# Mutating a nanobody against a bacterial 4Fe-4S ferredoxin-type domain-containing protein

Target sequence: MNSPADKVTIEKKRCKGCELCVIFCPRKRISMSAGLNAYGVRYAVFTDETGEAACNSCGFCYLVCPEVAIEIRK

Starting nanobody, numbered sequentially along the chain: QVQLQESGGGLVQPGGSLRLSCAASGSSYSPYIMGWYRQDPGKGRELVALINIYGRILYAGSVKGRFTISRDNAKNTVYLEMSSLKPEDTAVYYCNAYILYPSGRLEEFWGQGTQVTVSS

Structure prediction before any mutation:
């Protein structure tokens, strides 16, 4: 689920479930969904936190996504 | 066996320029991500710049506007053009690459490092 305030937005319909963004997120703010998208795969989901666990807008998830499904809010 | 061969390091005066190169060999797969990290003595490695095979780029804030990363996919080679060099850029620069296999497995590789020293 994305919200307008999220630092990271992930387009669920473009995701093909490779999990690279989960592996590369240093703050562990990205996980895989319980449900499936139209491709029949679990998609990546961004959930932020506060404090030391918060997303630091590093951009690594944007860099690694082969489907170009991830954007970083400015 | 995958090898990363670095070149271009050295001693330069403040305000000077250097160009680093790193060529990947030993695999039939082109690296998905290539780039550079650097390390000061007694500290961990820090990101400098990364570029994926499609040309998406990530820079560390400290080098943005002064360094330019590029790659030549036909040669599996990444370049770092460093300009306006400062003493705080002094470090060992390590080439870093990731190969993404058809299985979805990602494998990481490192070069042996090249010294960049910015000093008068």
């Amino acid at each position: 689920m994305n919200s307008p305030a999220d630092k990271v937005t992930i387009e669920k319909k473009r995701c093909k479930g490779c999990e690279l963004c989960v592996i590369f997120c240093p703050r562990k703010r990205i996980s895989m969904s319980a449900g499936l998208n139209a491709y029949g795969v679990r998609y990546a989901v961004f959930t932020d936190e506060t404090g030391e666990a918060a997303c630091n807008s590093c951009g690594f998830c944007y860099l690694v996504c082969p489907e170009v499904a991830i954007e970083i809010r400015k | 066996q995958v090898q990363l061969q670095e070149s271009g390091g050295g001693l330069v005066q403040p305000g000077g320029s250097l160009r680093l190169s790193c060529a990947a060999s030993g695999s039939s797969y082109s690296p998905y991500i290539m780039g550079w990290y650097r390390q000061d003595p007694g500290k961990g490695r820090e990101l400098v710049a990364l570029i994926n095979i499609y040309g998406r780029i990530l820079y560390a804030g400290s080098v943005k506007g002064r360094f330019t990363i590029s790659r030549d996919n036909a040669k599996n080679t990444v370049y770092l053009e460093m300009s306006s060099l400062k003493p705080e850029d002094t470090a060992v620069y390590y080439c870093n690459a990731y190969i993404l296999y058809p299985s979805g497995r990602l494998e990481e590789f490192w070069g042996q490092g090249t010294q960049v020293t910015v000093s008068s």

All structures and effects described here come from computation, and none was measured by experiment.

## Step 1: p.Leu50Glu + p.Ile57Phe

This pair of CDR2 mutations underperforms the starting nanobody in silico. Binder Leu50 rests against Phe60 and Leu63, on a helix of the target, whereas Glu50 keeps Leu63 and loses Phe60. Binder position 57 only grazes target Tyr62 and Leu63 with either side chain. A charge beside a hydrophobic patch is the likelier cause, although the two mutations are not separated.

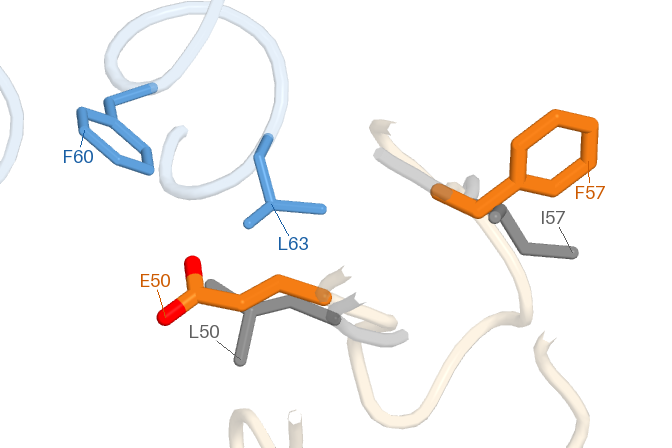
Close-up of p.Leu50Glu + p.Ile57Phe with target Phe60 and Leu63, showing old side chains in gray, new ones in orange and target residues in blue. In every panel, a dashed line is a polar contact in that particular model; the discussion ignores those that don't recur across predictions.

## Step 2: p.Tyr32Leu

This CDR1 mutation is predicted to strengthen binding. Binder Tyr32 hydrogen-bonds to the backbone of target Val64 and lies against Val64 and Pro66; the smaller leucine keeps only the Val64 packing.

The benefit may arise in CDR2. Binder Tyr54 now bonds to the backbone of target Pro66 and touches Val68, while binder Arg56 trades its hydrogen bond to target Tyr62 for one to the Ile70 backbone. Leu32 joins the parent sequence, the best design so far, on which each new step is built and judged.

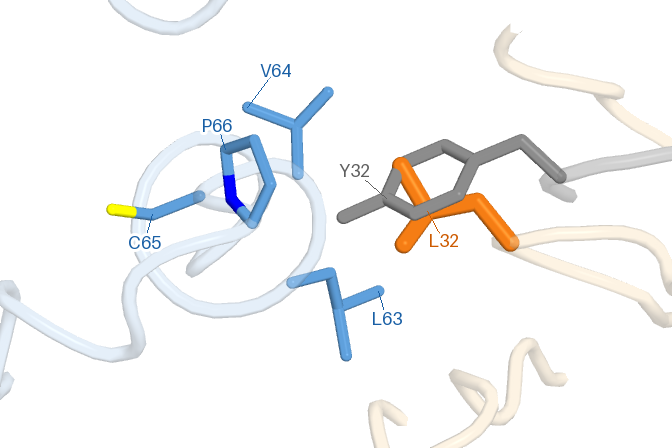
Close-up of p.Tyr32Leu with target Leu63, Val64, Cys65 and Pro66.

## Step 3: p.Leu58Tyr

Tyrosine at this CDR2 position is predicted to diminish binding. Binder Leu58 covers target Cys58, Gly59, Phe60 and Leu63. The longer, hydroxyl-bearing Tyr58 gives up Phe60, reaches Tyr62 and Ile72, and hydrogen-bonds to the backbone of target Ser57.

The nanobody also shifts. Its Leu32 and Ile33 meet target Phe24, and its Arg56 bonds to the Tyr62 backbone, but Ile33 leaves target Val64 and Tyr54 leaves Pro66 and Val68. These losses may outweigh the local gains, and the parent sequence keeps Leu58.

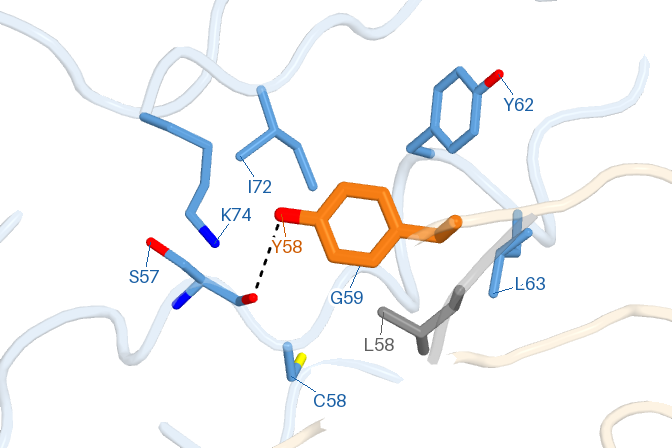
Close-up of p.Leu58Tyr with target Ser57, Cys58, Gly59, Tyr62, Leu63, Ile72 and Lys74.

## Step 4: p.Leu50Phe + p.Arg56Lys

The variant underperforms severely in silico and cannot be placed reliably on the target. In the parent sequence, Leu50 sits against target Phe60 and Leu63. Binder Arg56 lies along target Tyr62 and Val68, bonds to the Ile70 backbone and forms a salt bridge with Glu71. Phenylalanine may crowd the first site, and lysine keeps the charge but lacks arginine's broad hydrogen-bonding group. Either could be responsible.

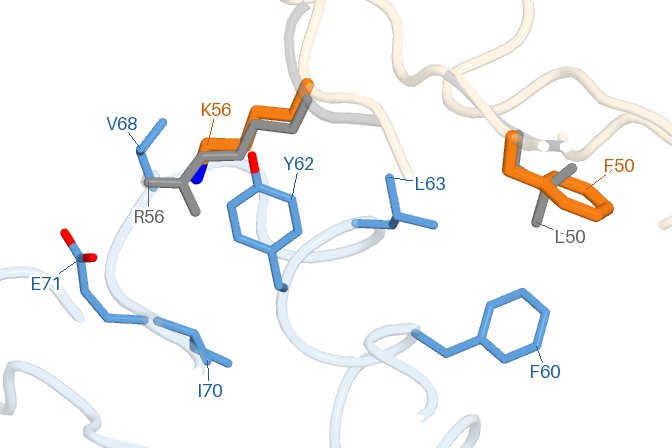
Close-up of p.Leu50Phe + p.Arg56Lys with target Phe60, Tyr62, Leu63, Val68, Ile70 and Glu71.

## Step 5: p.Leu50Met

Predicted binding weakens with methionine at binder position 50. It touches target Phe60 and Leu63 just as leucine does, so the contacts do not explain the difference. Possibly the branched, less flexible leucine fits this surface more snugly, and it stays.

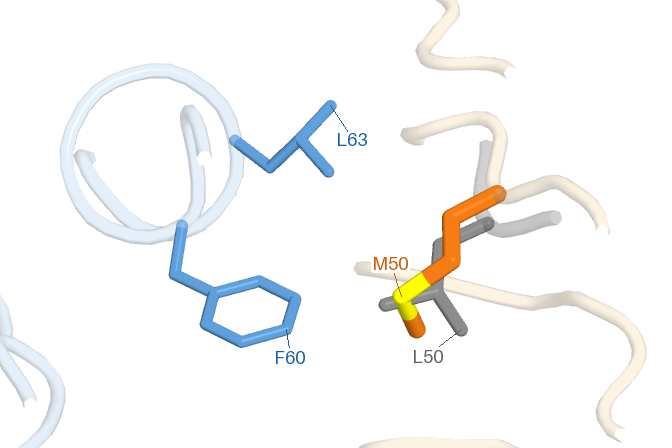
Close-up of p.Leu50Met with target Phe60 and Leu63.

## Step 6: p.Arg56Trp + p.Leu106Ile

Together these mutations are predicted to diminish binding greatly, and no dependable binding arrangement emerges. Tryptophan cannot reproduce the salt bridge from binder Arg56 to target Glu71. In CDR3, isoleucine moves the branch point of a side chain that lies against target Leu20 and Phe24. Losing arginine is the more drastic chemical change, but the blame cannot be divided.

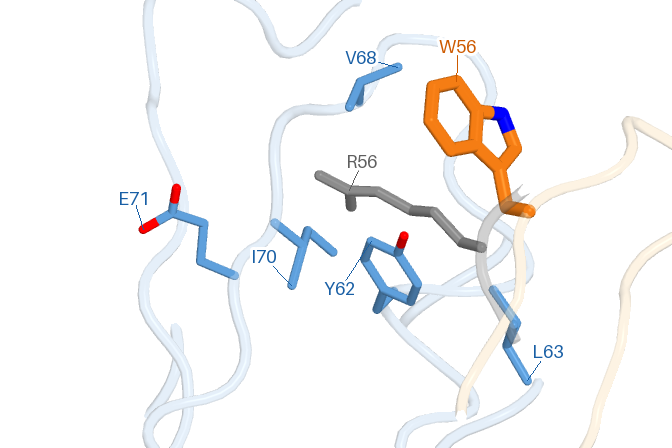
Close-up of p.Arg56Trp with target Tyr62, Leu63, Val68, Ile70 and Glu71.

## Step 7: p.Asn52Pro

Proline here underperforms by a wide margin in silico, leaving the nanobody's position uncertain. Binder Asn52, in CDR2, both touches target Leu63 and hydrogen-bonds to its backbone. Proline has no donor for that bond and may also distort the loop.

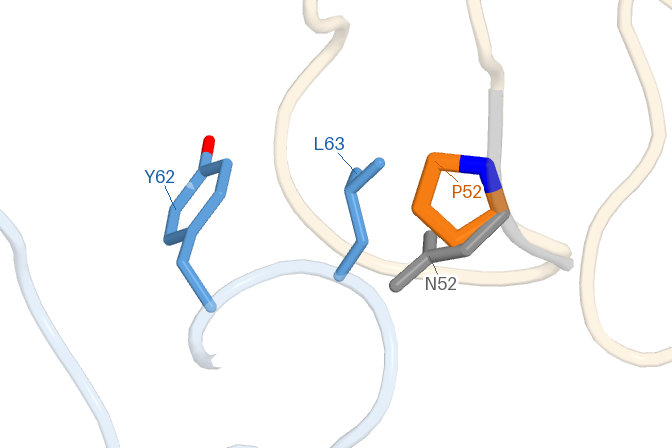
Close-up of p.Asn52Pro, laid onto the parent's pose, with target Tyr62 and Leu63.

## Step 8: p.Leu58Tyr + p.Tyr98Pro

This combination outperforms the parent sequence in silico. Binder Tyr58 again leaves target Phe60, bonds to the Ser57 backbone and reaches Tyr62 and Ile72, now adding Lys74. In CDR3, Tyr98 touches target Phe24, while the compact Pro98 touches both Phe24 and Phe60.

The nanobody shifts, bringing its Leu32 onto target Phe24 and its Ile33 onto Phe24 and Phe60. Binder Tyr54 loses target Pro66 and Val68, and Arg56 loses its bond to Ile70.

Since Tyr58 alone is unfavorable in step 3, Pro98 makes the difference between those variants, perhaps by helping to cover the Phe60 that Tyr58 vacates. Proline is not tested alone. Both mutations enter the parent sequence.

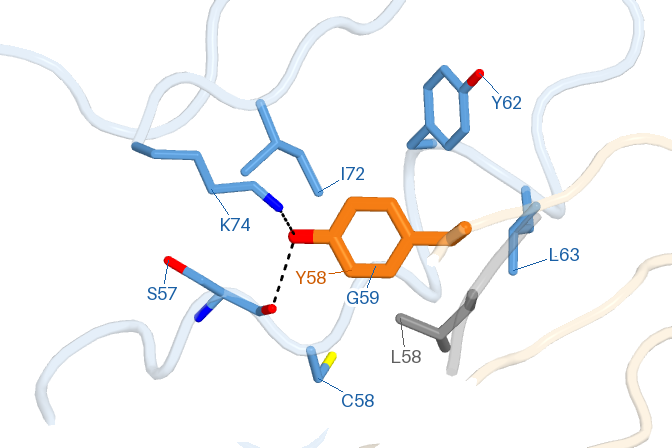
Close-up of p.Leu58Tyr with target Ser57, Cys58, Gly59, Tyr62, Leu63, Ile72 and Lys74.

## Step 9: p.Asn52Lys + p.Pro98Ile

The pair is predicted to weaken binding sharply, with no trustworthy model of the complex. Lysine puts a long, charged side chain where binder Asn52 bonds to the target Leu63 backbone. Isoleucine replaces the rigid Pro98 ring beside target Phe24 and Phe60. Either could upset the fit.

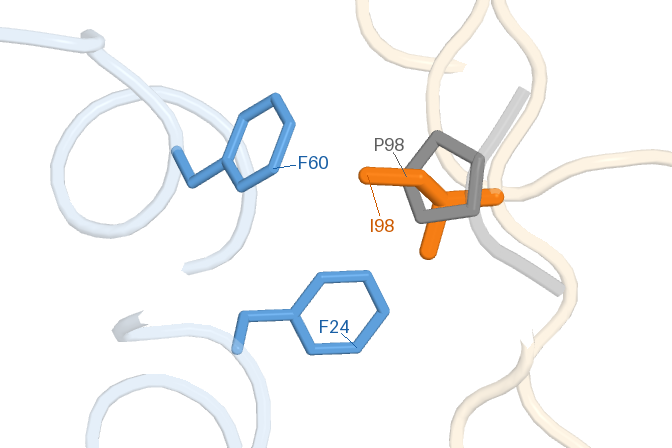
Close-up of p.Pro98Ile, laid onto the parent's pose, with target Phe24 and Phe60.

## Step 10: p.Ile53Thr

Predicted binding is essentially unchanged. Neither isoleucine nor threonine at this CDR2 position makes a lasting contact with the target, which probably explains why the added polarity matters so little. Ile53 remains.

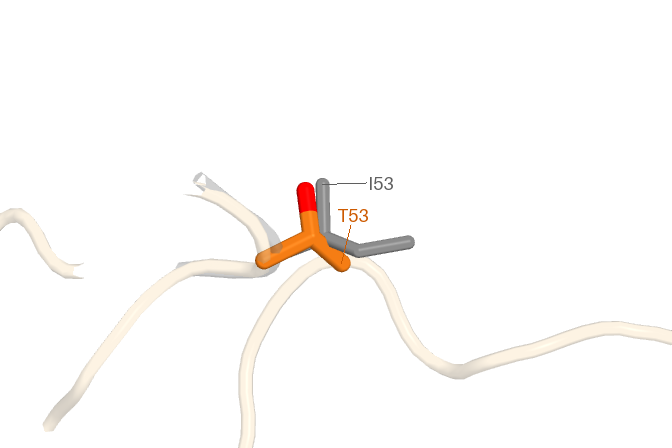
Close-up of p.Ile53Thr, with no target residue near enough to be drawn.

## Step 11: p.Arg56Ile

On its own, this mutation is predicted to diminish binding drastically, and the docking becomes unreliable. In the current parent sequence, Arg56 stretches across target Tyr62, Leu63 and Val68 and hydrogen-bonds to the Tyr62 backbone. Isoleucine offers neither the reach nor a polar tip. Together with the lysine and tryptophan variants, this suggests that the site favors arginine's particular length and bonding geometry.

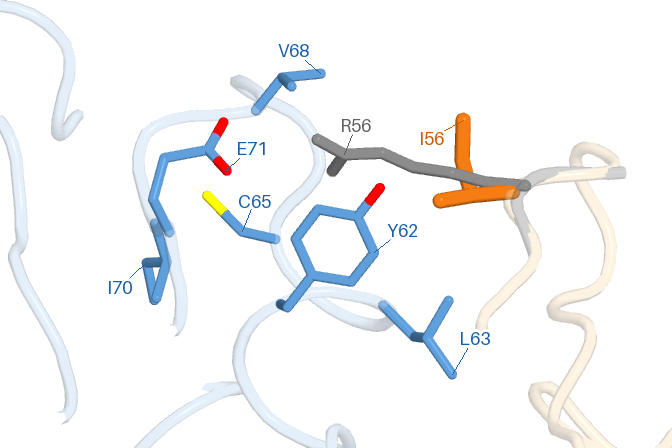
Close-up of p.Arg56Ile, laid onto the parent's pose, with target Tyr62, Leu63, Cys65, Val68, Ile70 and Glu71.

## Step 12: p.Leu50Asp

Aspartate at binder position 50 strongly underperforms in silico and yields no credible complex. Replacing leucine would put a short, charged side chain against target Phe60 and Leu63, probably stripping it of water without offering a polar partner. The glutamate variant in step 1 points the same way.

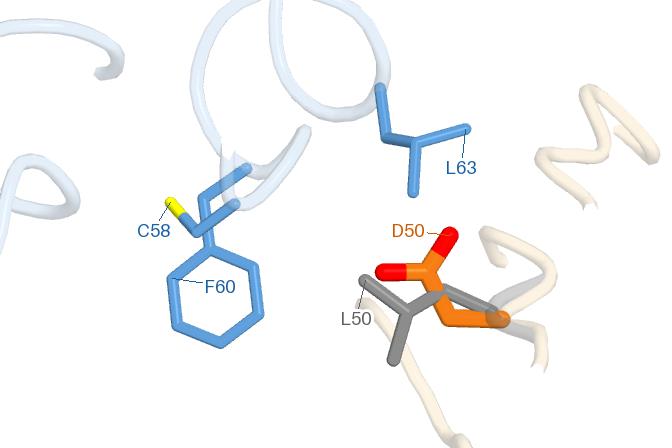
Close-up of p.Leu50Asp, laid onto the parent's pose, with target Cys58, Phe60 and Leu63.

## Step 13: p.Asn52Met

Binding is predicted to weaken greatly, and the nanobody finds no well-defined position. Methionine could in principle lie against target Leu63, but it cannot donate the hydrogen bond that binder Asn52 makes to that backbone. Because methionine lacks proline's backbone constraint, this result suggests that the small amide itself matters.

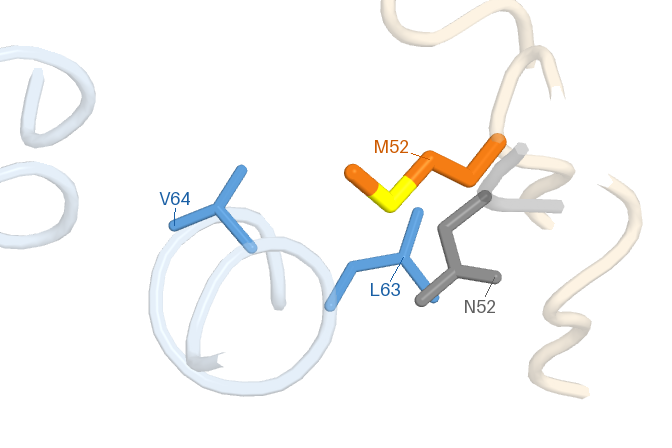
Close-up of p.Asn52Met with target Leu63 and Val64.

## Step 14: p.Leu32Ile

The variant performs on a par with the parent sequence in silico. Binder Leu32 and Ile32 both rest on target Phe24, so this contact seems to accept either branching pattern in a nonpolar side chain of this size. Leu32 is retained.

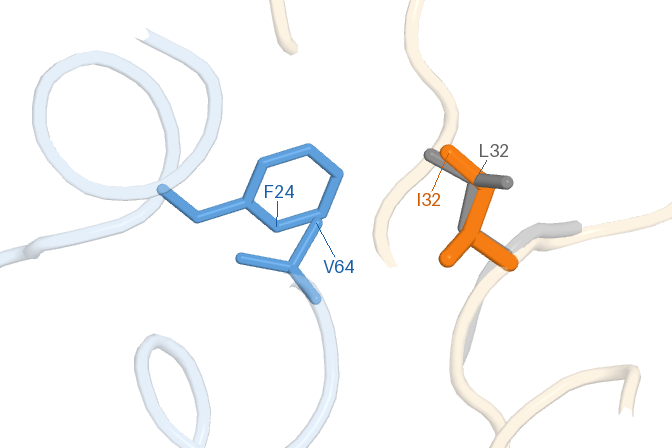
Close-up of p.Leu32Ile with target Phe24 and Val64.

## Step 15: p.Asn52Ala + p.Tyr58Ser

Shortening both side chains is predicted to diminish binding substantially. Binder Ala52 still touches target Leu63 but loses the backbone hydrogen bond. Binder Ser58 also touches only Leu63, giving up tyrosine's bond to Ser57 and its spread over Cys58, Gly59, Tyr62, Ile72 and Lys74.

Binder Pro98 loses target Phe60 as well, and new contacts from binder Tyr54 to target Val64 and Pro66 evidently do not compensate. Both mutations plausibly contribute.

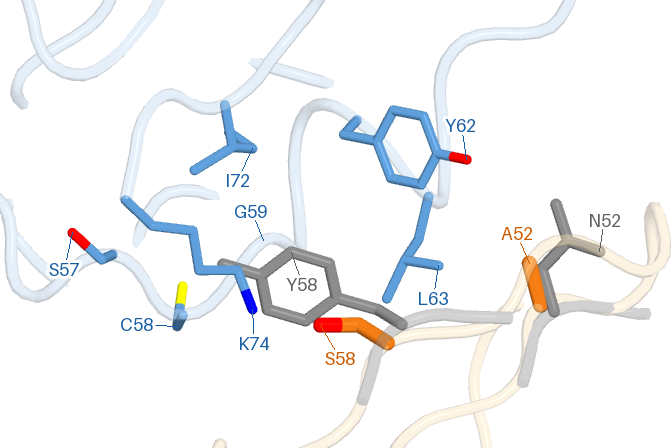
Close-up of p.Asn52Ala + p.Tyr58Ser with target Ser57, Cys58, Gly59, Tyr62, Leu63, Ile72 and Lys74.

## Step 16: p.Ile57Thr

Threonine at this CDR2 position is predicted to boost binding. Like isoleucine, it only brushes target Tyr62 and Leu63, so the contacts leave the gain unexplained. A smaller, more polar residue might suit the edge of the interface or help position its binder neighbors, Arg56 and Tyr58. Thr57 is carried forward.

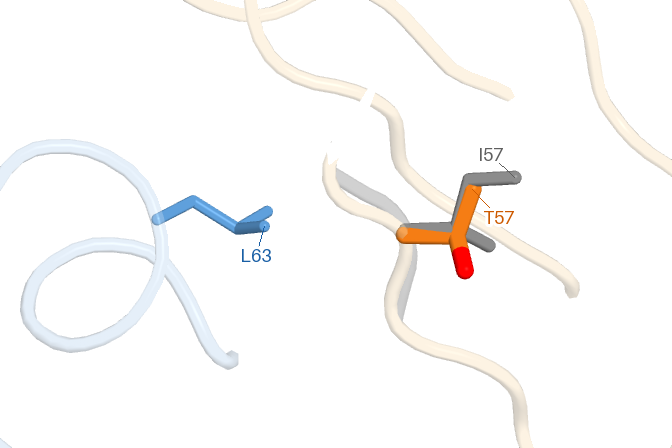
Close-up of p.Ile57Thr with target Leu63.

## Step 17: p.Tyr58Leu

Restoring the original leucine is predicted to weaken binding greatly. Binder Tyr58 bonds to the target Ser57 backbone and spans Cys58, Gly59, Tyr62, Leu63, Ile72 and Lys74, whereas Leu58 only skims Cys58, Gly59 and Leu63. The backbone of binder Tyr59 also loses a hydrogen bond to target Lys74.

Leucine is preferred in step 3, but with Pro98 and Thr57 present, tyrosine is favored and stays. A residue's value here appears to depend on its surroundings.

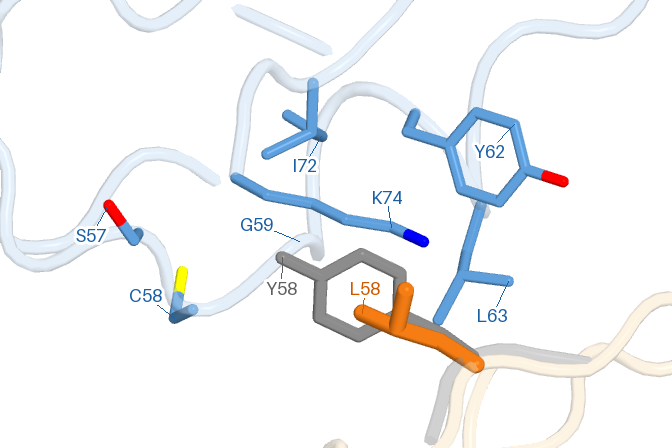
Close-up of p.Tyr58Leu with target Ser57, Cys58, Gly59, Tyr62, Leu63, Ile72 and Lys74.

## The resulting nanobody

The best design is p.Tyr32Leu + p.Ile57Thr + p.Leu58Tyr + p.Tyr98Pro. It far outperforms the starting nanobody in silico, and its interface is modelled with confidence.

Final sequence: QVQLQESGGGLVQPGGSLRLSCAASGSSYSPLIMGWYRQDPGKGRELVALINIYGRTYYAGSVKGRFTISRDNAKNTVYLEMSSLKPEDTAVYYCNAPILYPSGRLEEFWGQGTQVTVSS

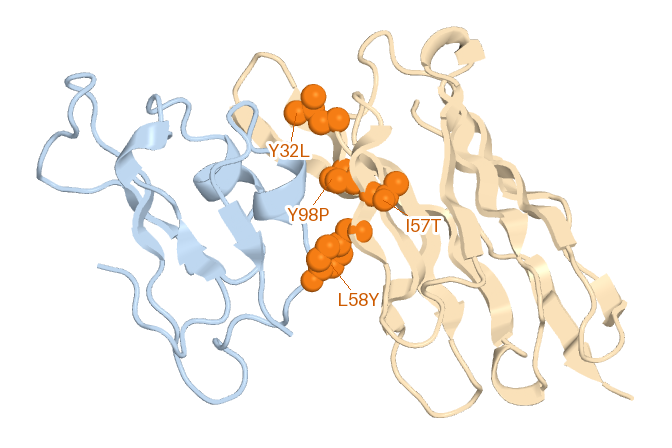
The whole final complex, with the target in pale blue, the binder in pale orange and side chains that differ from the start as orange spheres.

## What this target wants from a binder

The predictions favor nonpolar cover for the target's helical residues Phe24, Phe60 and Leu63. Binder Leu32, Ile33, Pro98, Leu100 and Leu106 gather around Phe24, with Ile33 and Pro98 also reaching Phe60. Isoleucine serves about as well as leucine at position 32. Position 50 favors leucine against target Phe60 and Leu63, with even methionine falling short.

They also favor CDR2 side chains that combine packing with a hydrogen bond to the target's backbone: Asn52 to Leu63, Arg56 to Tyr62, and Tyr58 to Ser57. Tyrosine at 58 is favored only in designs that also carry Pro98. Among peripheral binder positions, 57 prefers threonine to isoleucine, while 53 accepts either.

The changes to avoid, according to the predictions, are an acidic residue at binder position 50, replacement of Asn52 or Arg56, and a smaller side chain at 58 once the nanobody has settled around the tyrosine.